The starting design was a 66-residue minibinder that laid two helices against a bacterial HicB family antitoxin, part of a type II toxin-antitoxin system.

Target sequence: MKNTMEIDGHRAIIQFDPDIDMFRGEFIGLNGGADFYARDVAGLRKEGAVSLKVFLEMCHEDGVEPRRSYSGRFNLRISPELHASAAAAAAAEGKSLNQWIASTLGAILL

Starting binder: SLPGETREARIRRYARQIRFLSSLARRAVASLEESAGSGDPEPRERYRILLLVLEREVAEARAALQ

Predicted structure:
């Protein structure tokens, strides 16, 4: 992923914010916003570390998990042709459609 | 607003964000007090930036509640 920075083991997306004429950092996968702002790379690392620390401290105080959680359930809309192809591939492997999609996503992303 | 987000969840999200920004602002004020008389402009600049961001967040929250 382009335009990212890693701060204390957390990855953030960096974008220019034209409304305030600064760079904005936004941490990926947190259970809330911990955005930070600066004019250069050194500033982004410094401000990002402070923002992350404050966010994690707030999570600790509130008893909230700092990382965003996902249920593992979602709705998928695909073309009938793709649906048929995926169903055929799953059958060829002796898997349900759900099992085939889950294992296929795991193979790609891991 | 986020996909599938209820109005109550949206209100809570804005409240958490404002609380987060307030915590950062308190740190910035502490930095100003610690640097008093030093002439270092960085703590003042940090506080100014946080106020701009907070103003925008409040405006967005107000618009979302209309």
């Amino acid at each position: 992923m382009k335009n990212t920075m890693e701060i204390d083991g957390h990855r953030a997306i960096i974008q220019f914010d034209p409304d305030i004429d600064m760079f904005r950092g936004e941490f990926i996968g947190l259970n809330g916003g911990a955005d930070f702002y600066a004019r250069d790379v050194a500033g982004l690392r410094k401000e990002g570390a402070v923002s992350l620390k404050v966010f994690l401290e707030m999570c600790h105080e509130d008893g909230v998990e700092p990382r965003r959680s996902y249920s593992g359930r979602f709705n998928l809309r695909i073309s009938p042709e793709l649906h048929a192809s995926a169903a055929a591939a799953a059958a060829a492997e002796g898997k349900s459609l759900n099992q085939w999609i889950a294992s296929t996503l795991g193979a790609i992303l891991l | 607003s986020l996909p599938g987000e209820t109005r109550e969840a949206r209100i809570r999200r804005y409240a958490r964000q404002i609380r987060f920004l307030s915590s950062l602002a308190r740190r910035a004020v502490a930095s100003l007090e610690e640097s008093a008389g030093s002439g270092d402009p960085e703590p003042r600049e940090r506080y100014r930036i946080l106020l701009l961001v907070l103003e925008r967040e409040v405006a967005e929250a107000r618009a979302a509640l209309q």

On the binder's first helix, Phe20 and Leu24 met a largely nonpolar patch around target Val54. On the second, Ile49 and Val53 rested against target Tyr37. Both helices also formed salt bridges with the target. All structures and outcomes described here came from computation, not experiment.

The first mutant changed binder Gln17 to Leu and Glu45 to Lys. Gln17 had rested on target Gly33, and Glu45 had paired with target Arg39. It ranked far lower than its parent sequence, meaning the best design so far. No reliable placement on the target emerged. Losing a polar side chain and turning an attraction into a repulsion may both have contributed.

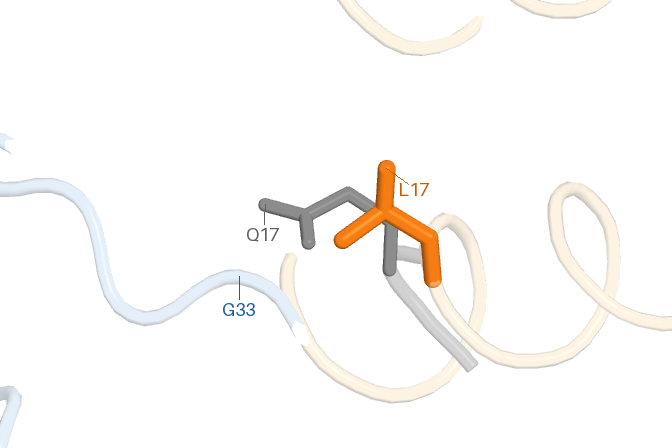
Gln17 to Leu near target Gly33, overlaid on the parent's pose, with the old side chain gray, the new one orange and target residues blue. Here and below, any dashes link polar atoms that lie close in one sampled model; the text counts only contacts that most of the models share.

Next came Arg19 to Gln alone. The arginine had lain against target Met58 and formed a salt bridge with target Asp62. This mutant ranked lower. Glutamine kept the methionine contact but not the bridge, suggesting that the positive charge was useful here.

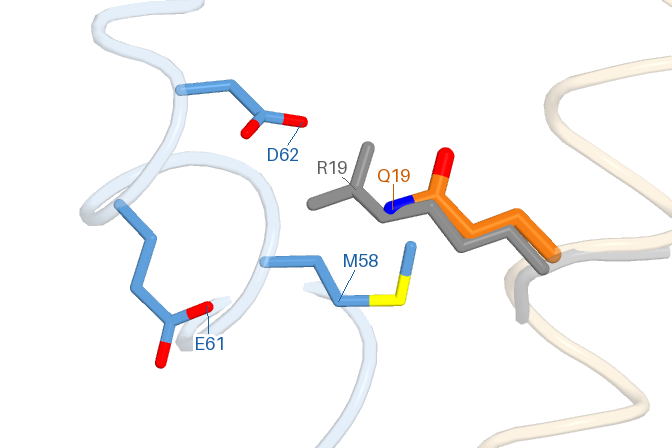
Arg19 to Gln beside target Met58, Glu61 and Asp62.

Gln17 to Arg was then paired with Ser23 to Arg. The glutamine had touched target Gly33, while the serine had only grazed target Val54 and Met58. The pair ranked higher and became the parent sequence. Arg17 formed a salt bridge with target Asp35, though close to the like charge of target Arg24. Arg23 lay along target Val54 and Met58 and bridged to target Glu61. Arginine's long stem and charged tip plausibly suited that mixed surface, but either swap could have supplied the gain.

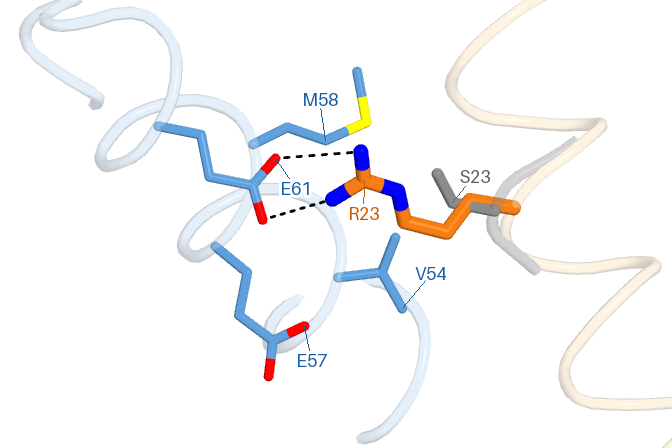
Ser23 to Arg with target Val54, Glu57, Met58 and Glu61.

Another mutant combined Arg16 to Leu with Glu45 to Lys. Arg16 had brushed target Asn31 and Met58, and Glu45 had bridged to target Arg39. It ranked lower. Leu16 settled on target Gly32, while Lys45 put a positive charge beside target Arg39. Repulsion was a likely cause, although the lysine was never tested alone.

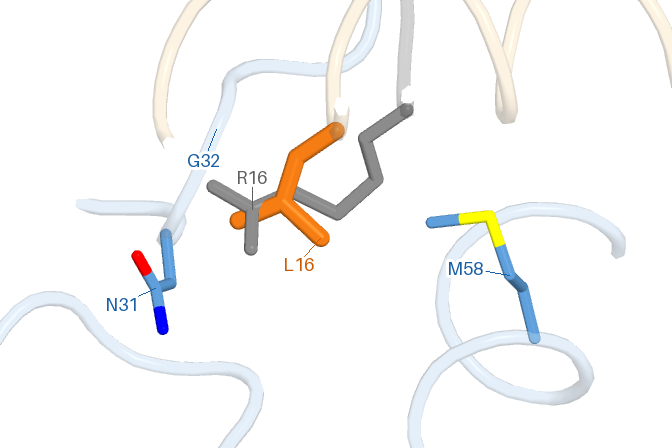
Arg16 to Leu near target Asn31, Gly32 and Met58.

Arg19 to Pro and Arg56 to Ala altered both helices. Arg19 had contacted target Met58 and Asp62; Arg56 had bridged to target Asp17 and Asp19 and hydrogen-bonded to target Tyr37. The result ranked far lower, and its position on the target was uncertain. Proline lacks the backbone hydrogen that a helix relies on, so distortion may have compounded the loss of salt bridges.

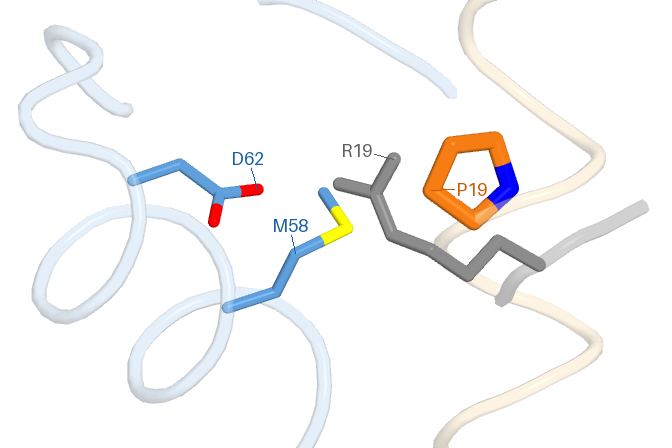
Arg19 to Pro with target Met58 and Asp62.

Gly4 to Asp came with Arg17 to His. Gly4 lay in a loop with no lasting target contact, and Arg17 had paired with target Asp35 near target Arg24. This mutant ranked higher, and both swaps were carried forward. Asp4 found no partner, whereas His17 rested on target Gly33 and hydrogen-bonded to target Asp35. Binder Glu42 also regained a bridge to target Lys46. A flat, mostly neutral ring may have fitted over the glycine while easing repulsion, though the loop swap could also have mattered.

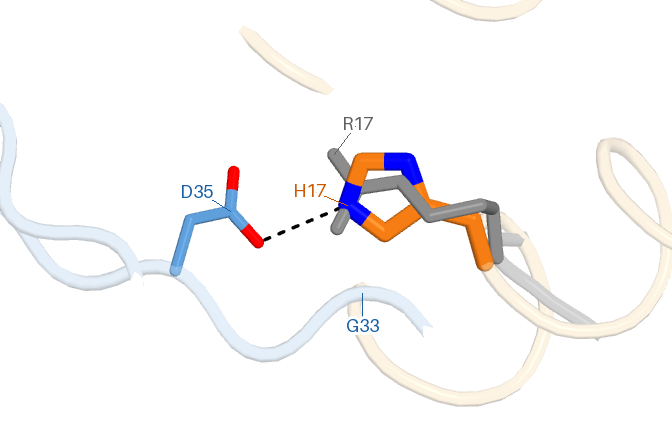
Arg17 to His beside target Gly33 and Asp35.

The following mutant carried His17 to Lys and Leu24 to Met. The histidine had engaged target Gly33 and Asp35, and the leucine target Ser51 and Val54. It ranked lower than the parent sequence. Met24 kept both of leucine's partners, but Lys17 made no stable contact. Losing the histidine's interactions was the likelier explanation, and a positive charge alone seemed a poor substitute.

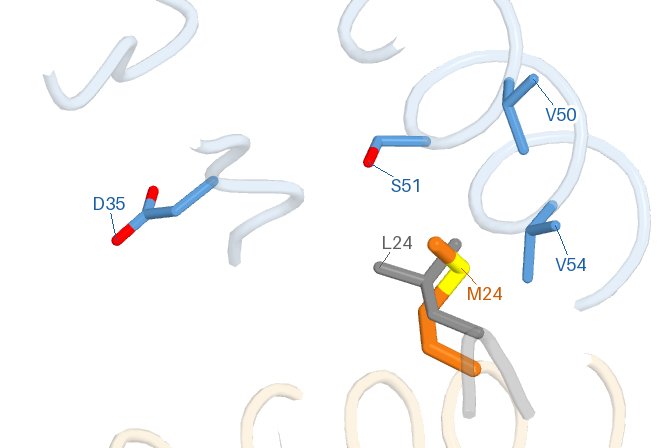
Leu24 to Met among target Asp35, Val50, Ser51 and Val54.

His17 to Asn was tried with Val53 to Ile, changing the ring over target Gly33 and Asp35 and a valine on target Tyr37. Together they ranked lower. Asn17 only skimmed the glycine and lacked the bond to the aspartate. Ile53 reached target Ile20 as well as the tyrosine, but binder Ile49 lost its own tyrosine contact. Either the shorter reach at position 17 or the rearranged packing could have been responsible.

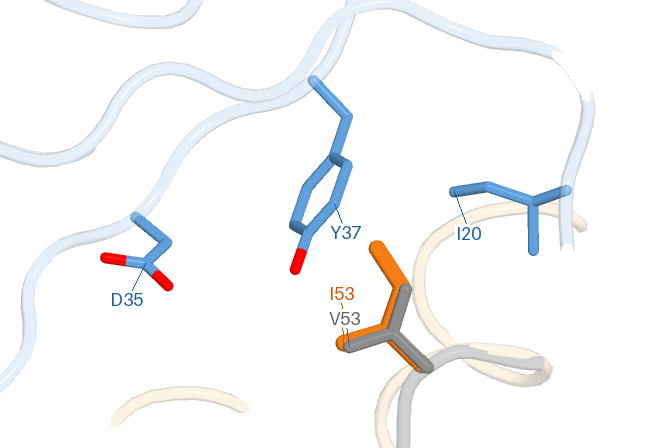
Val53 to Ile with target Ile20, Asp35 and Tyr37.

Leu24 to Ile and Arg56 to Ser followed. Leu24 had touched target Ser51 and Val54, while Arg56 had bridged to target Asp17 and Asp19 near target Arg24. The mutant ranked lower. Isoleucine preserved leucine's contacts, but the short serine held on to nothing, which pointed to the missing salt bridges as the probable cost.

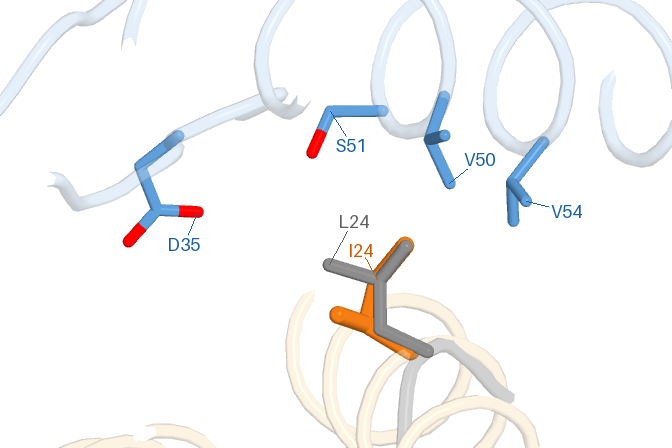
Leu24 to Ile near target Val50, Ser51 and Val54.

Leu24 to Met returned, now alongside Leu51 to Ala. Leu24 had sat on target Ser51 and Val54, and Leu51 had no regular partner on the target. The ranking was essentially unchanged. Met24 kept only the valine contact, Ala51 stayed clear, and other contacts shifted. Methionine thus appeared tolerable, strengthening the suspicion that Lys17 had caused the earlier drop.

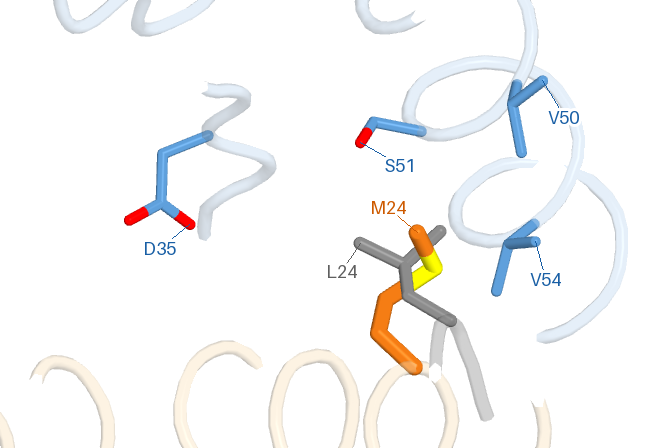
Leu24 to Met beside target Val50, Ser51 and Val54.

Arg7 to Glu was combined with Leu52 to Gln. Of the old residues, only Leu52 had steadily touched the target, at its Ile20. This mutant ranked about level with the parent sequence, which was retained. Glu7 remained off the interface and Gln52 kept the contact, so position 52 apparently did not require a purely nonpolar side chain.

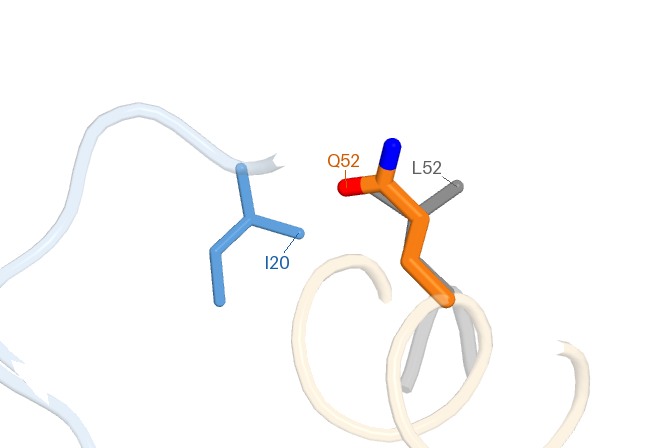
Leu52 to Gln next to target Ile20.

Glu42 to Lys and Glu45 to Asp both fell on the second helix. Glu42 had bridged to target Lys46 while lying near target Glu47, and Glu45 had bridged to target Arg39. The ranking hardly moved. Asp45 maintained its bridge, whereas Lys42 had no consistent partner. Perhaps attraction and repulsion had roughly cancelled for Glu42, leaving little to lose.

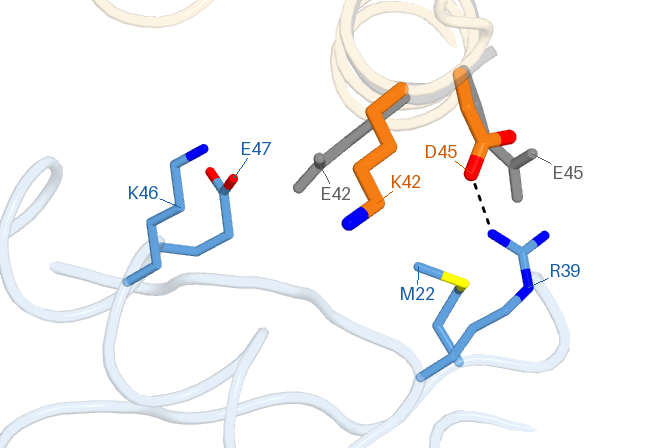
Glu45 to Asp and Glu42 to Lys with target Met22, Arg39, Lys46 and Glu47.

Val29 to Leu changed a first-helix residue that had no persistent contact with the target. The mutant ranked higher and became the new parent sequence. Leu29 made no such contact either, and binder Arg27 lost its touch on target Val50, so the contacts did not explain the gain. Leucine generally favors helices more than valine does and might have steadied the binder's fold.

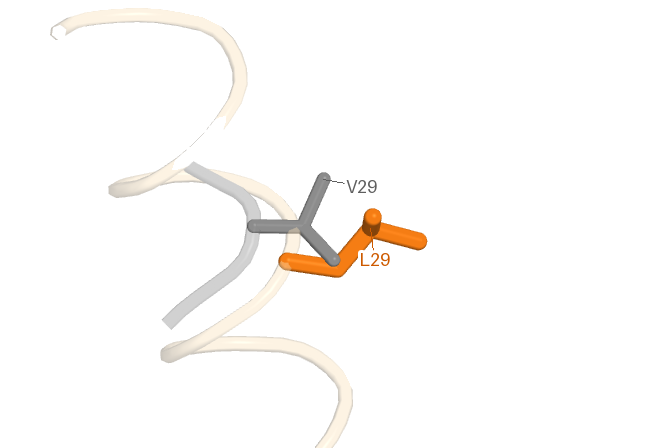
Val29 to Leu, with no target residue near enough to draw.

Leu2 to Thr accompanied Phe20 to Ala. Leu2 had been in a loop off the interface, while Phe20 had nestled among target Ala34, Ser51, Val54, Phe55 and Met58. This pair ranked far lower. Thr2 stayed unengaged, and Ala20 reached only the methionine. A methyl group probably left the ring's space unfilled, and new contacts near the binder's amino terminus did not compensate.

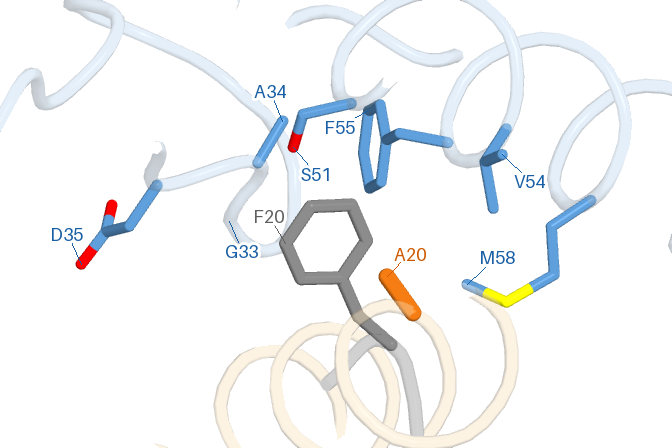
Phe20 to Ala among target Ala34, Ser51, Val54, Phe55 and Met58.

His17 to Gln was paired with Ser31 to Glu. His17 had contacted target Gly33 and Asp35; Ser31 had no steady partner. The mutant ranked lower. Gln17 rested on the glycine and hydrogen-bonded to its backbone instead of to the aspartate, while Glu31 stayed off the interface. That exchange of bonds may have been unfavorable, although an effect of the added charge could not be excluded.

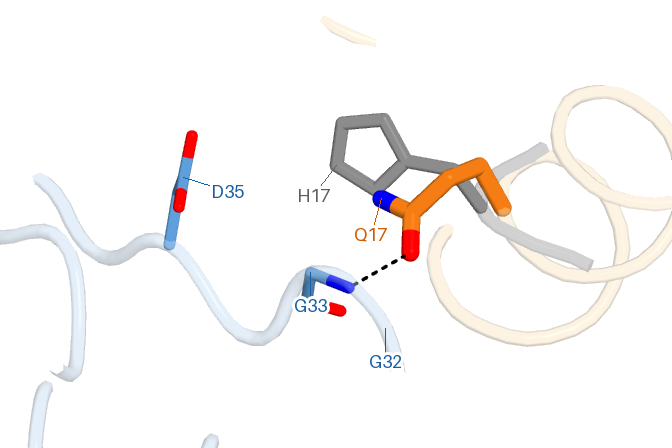
His17 to Gln near target Gly32, Gly33 and Asp35.

His17 to Gln was also tried with Arg23 to Ser. Besides the histidine's contacts with target Gly33 and Asp35, this involved the arginine's with target Val54, Met58 and Glu61. The combination ranked far lower. Gln17 behaved as before, but Ser23 merely brushed the valine and offered no salt bridge. Since the preceding mutant shared the glutamine and fell less, Arg23 probably contributed substantially.

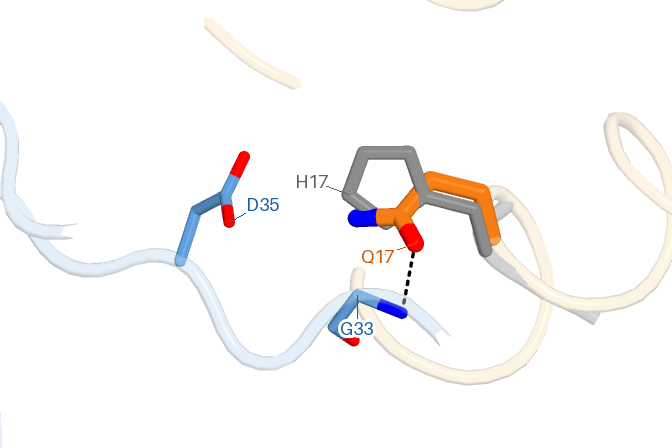
His17 to Gln beside target Gly33 and Asp35.

Leu2 to Phe came with Ile49 to Leu. The loop leucine had no regular target contact, and the isoleucine had leaned on target Met22 and Tyr37. Parent and mutant ranked about equally, and neither swap was kept. Phe2 grazed target Arg68. Leu49 retained both partners and added target Ile20, which binder Leu52 no longer touched, so packing seemed to have been redistributed rather than improved.

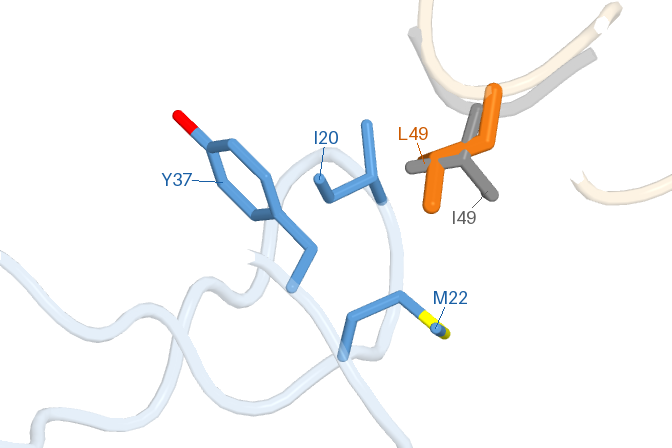
Ile49 to Leu with target Ile20, Met22 and Tyr37.

Phe20 to Ile was combined with Leu52 to Val. The ring had contacted target Ala34, Ser51, Val54, Phe55 and Met58, and the leucine target Ile20. This mutant ranked far lower. The binder's new isoleucine kept only target Phe55 and Met58, Val52 scarcely reached its partner, and His17 lost its bond to target Asp35. As with alanine, a smaller side chain at position 20 likely failed to fill the patch, though the valine may have added to the loss.

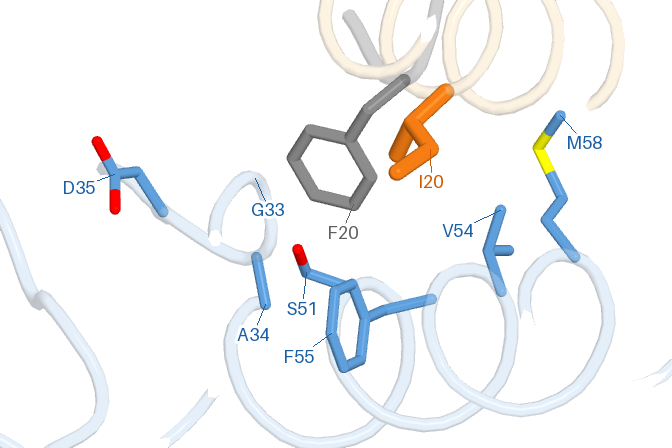
Phe20 to Ile among target Ala34, Ser51, Val54, Phe55 and Met58.

The best design overall carried Gly4 to Asp, Gln17 to His (by way of Arg), Ser23 to Arg and Val29 to Leu. It ranked far higher than the starting design, and its interface was predicted with confidence.

Final binder: SLPDETREARIRRYARHIRFLSRLARRALASLEESAGSGDPEPRERYRILLLVLEREVAEARAALQ

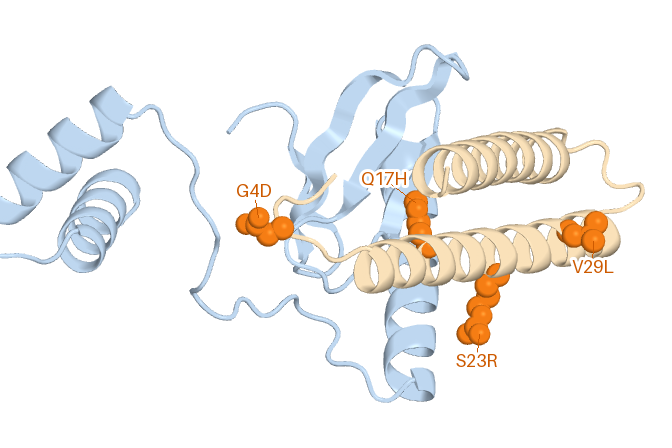
The whole final complex, with the target pale blue, the binder pale orange and side chains that differ from the start as orange spheres.

The predictions favored a first helix built around a large aromatic residue, Phe20, on the patch formed by target Val54, Phe55 and Met58, with leucine or methionine nearby at binder position 24. Beside it, they favored arginines at positions 19 and 23, able to cover target Met58 and reach target Asp62 and Glu61. At position 17, histidine appeared the best fit, lying over target Gly33 while bonding to target Asp35. Away from the interface, leucine was preferred to valine at position 29.

On the second helix, the favored designs placed aliphatic residues at positions 49 and 53 against target Tyr37, an acid at 45 opposite target Arg39, and arginine at 56 facing target Asp17 and Asp19. Binder positions 42 and 52 allowed some variation. With the caution that most swaps were tested in pairs, the predictions argued against shrinking Phe20, removing the arginines at 19, 23 or 56, putting proline in the first helix, or facing target Arg39 with a lysine at 45.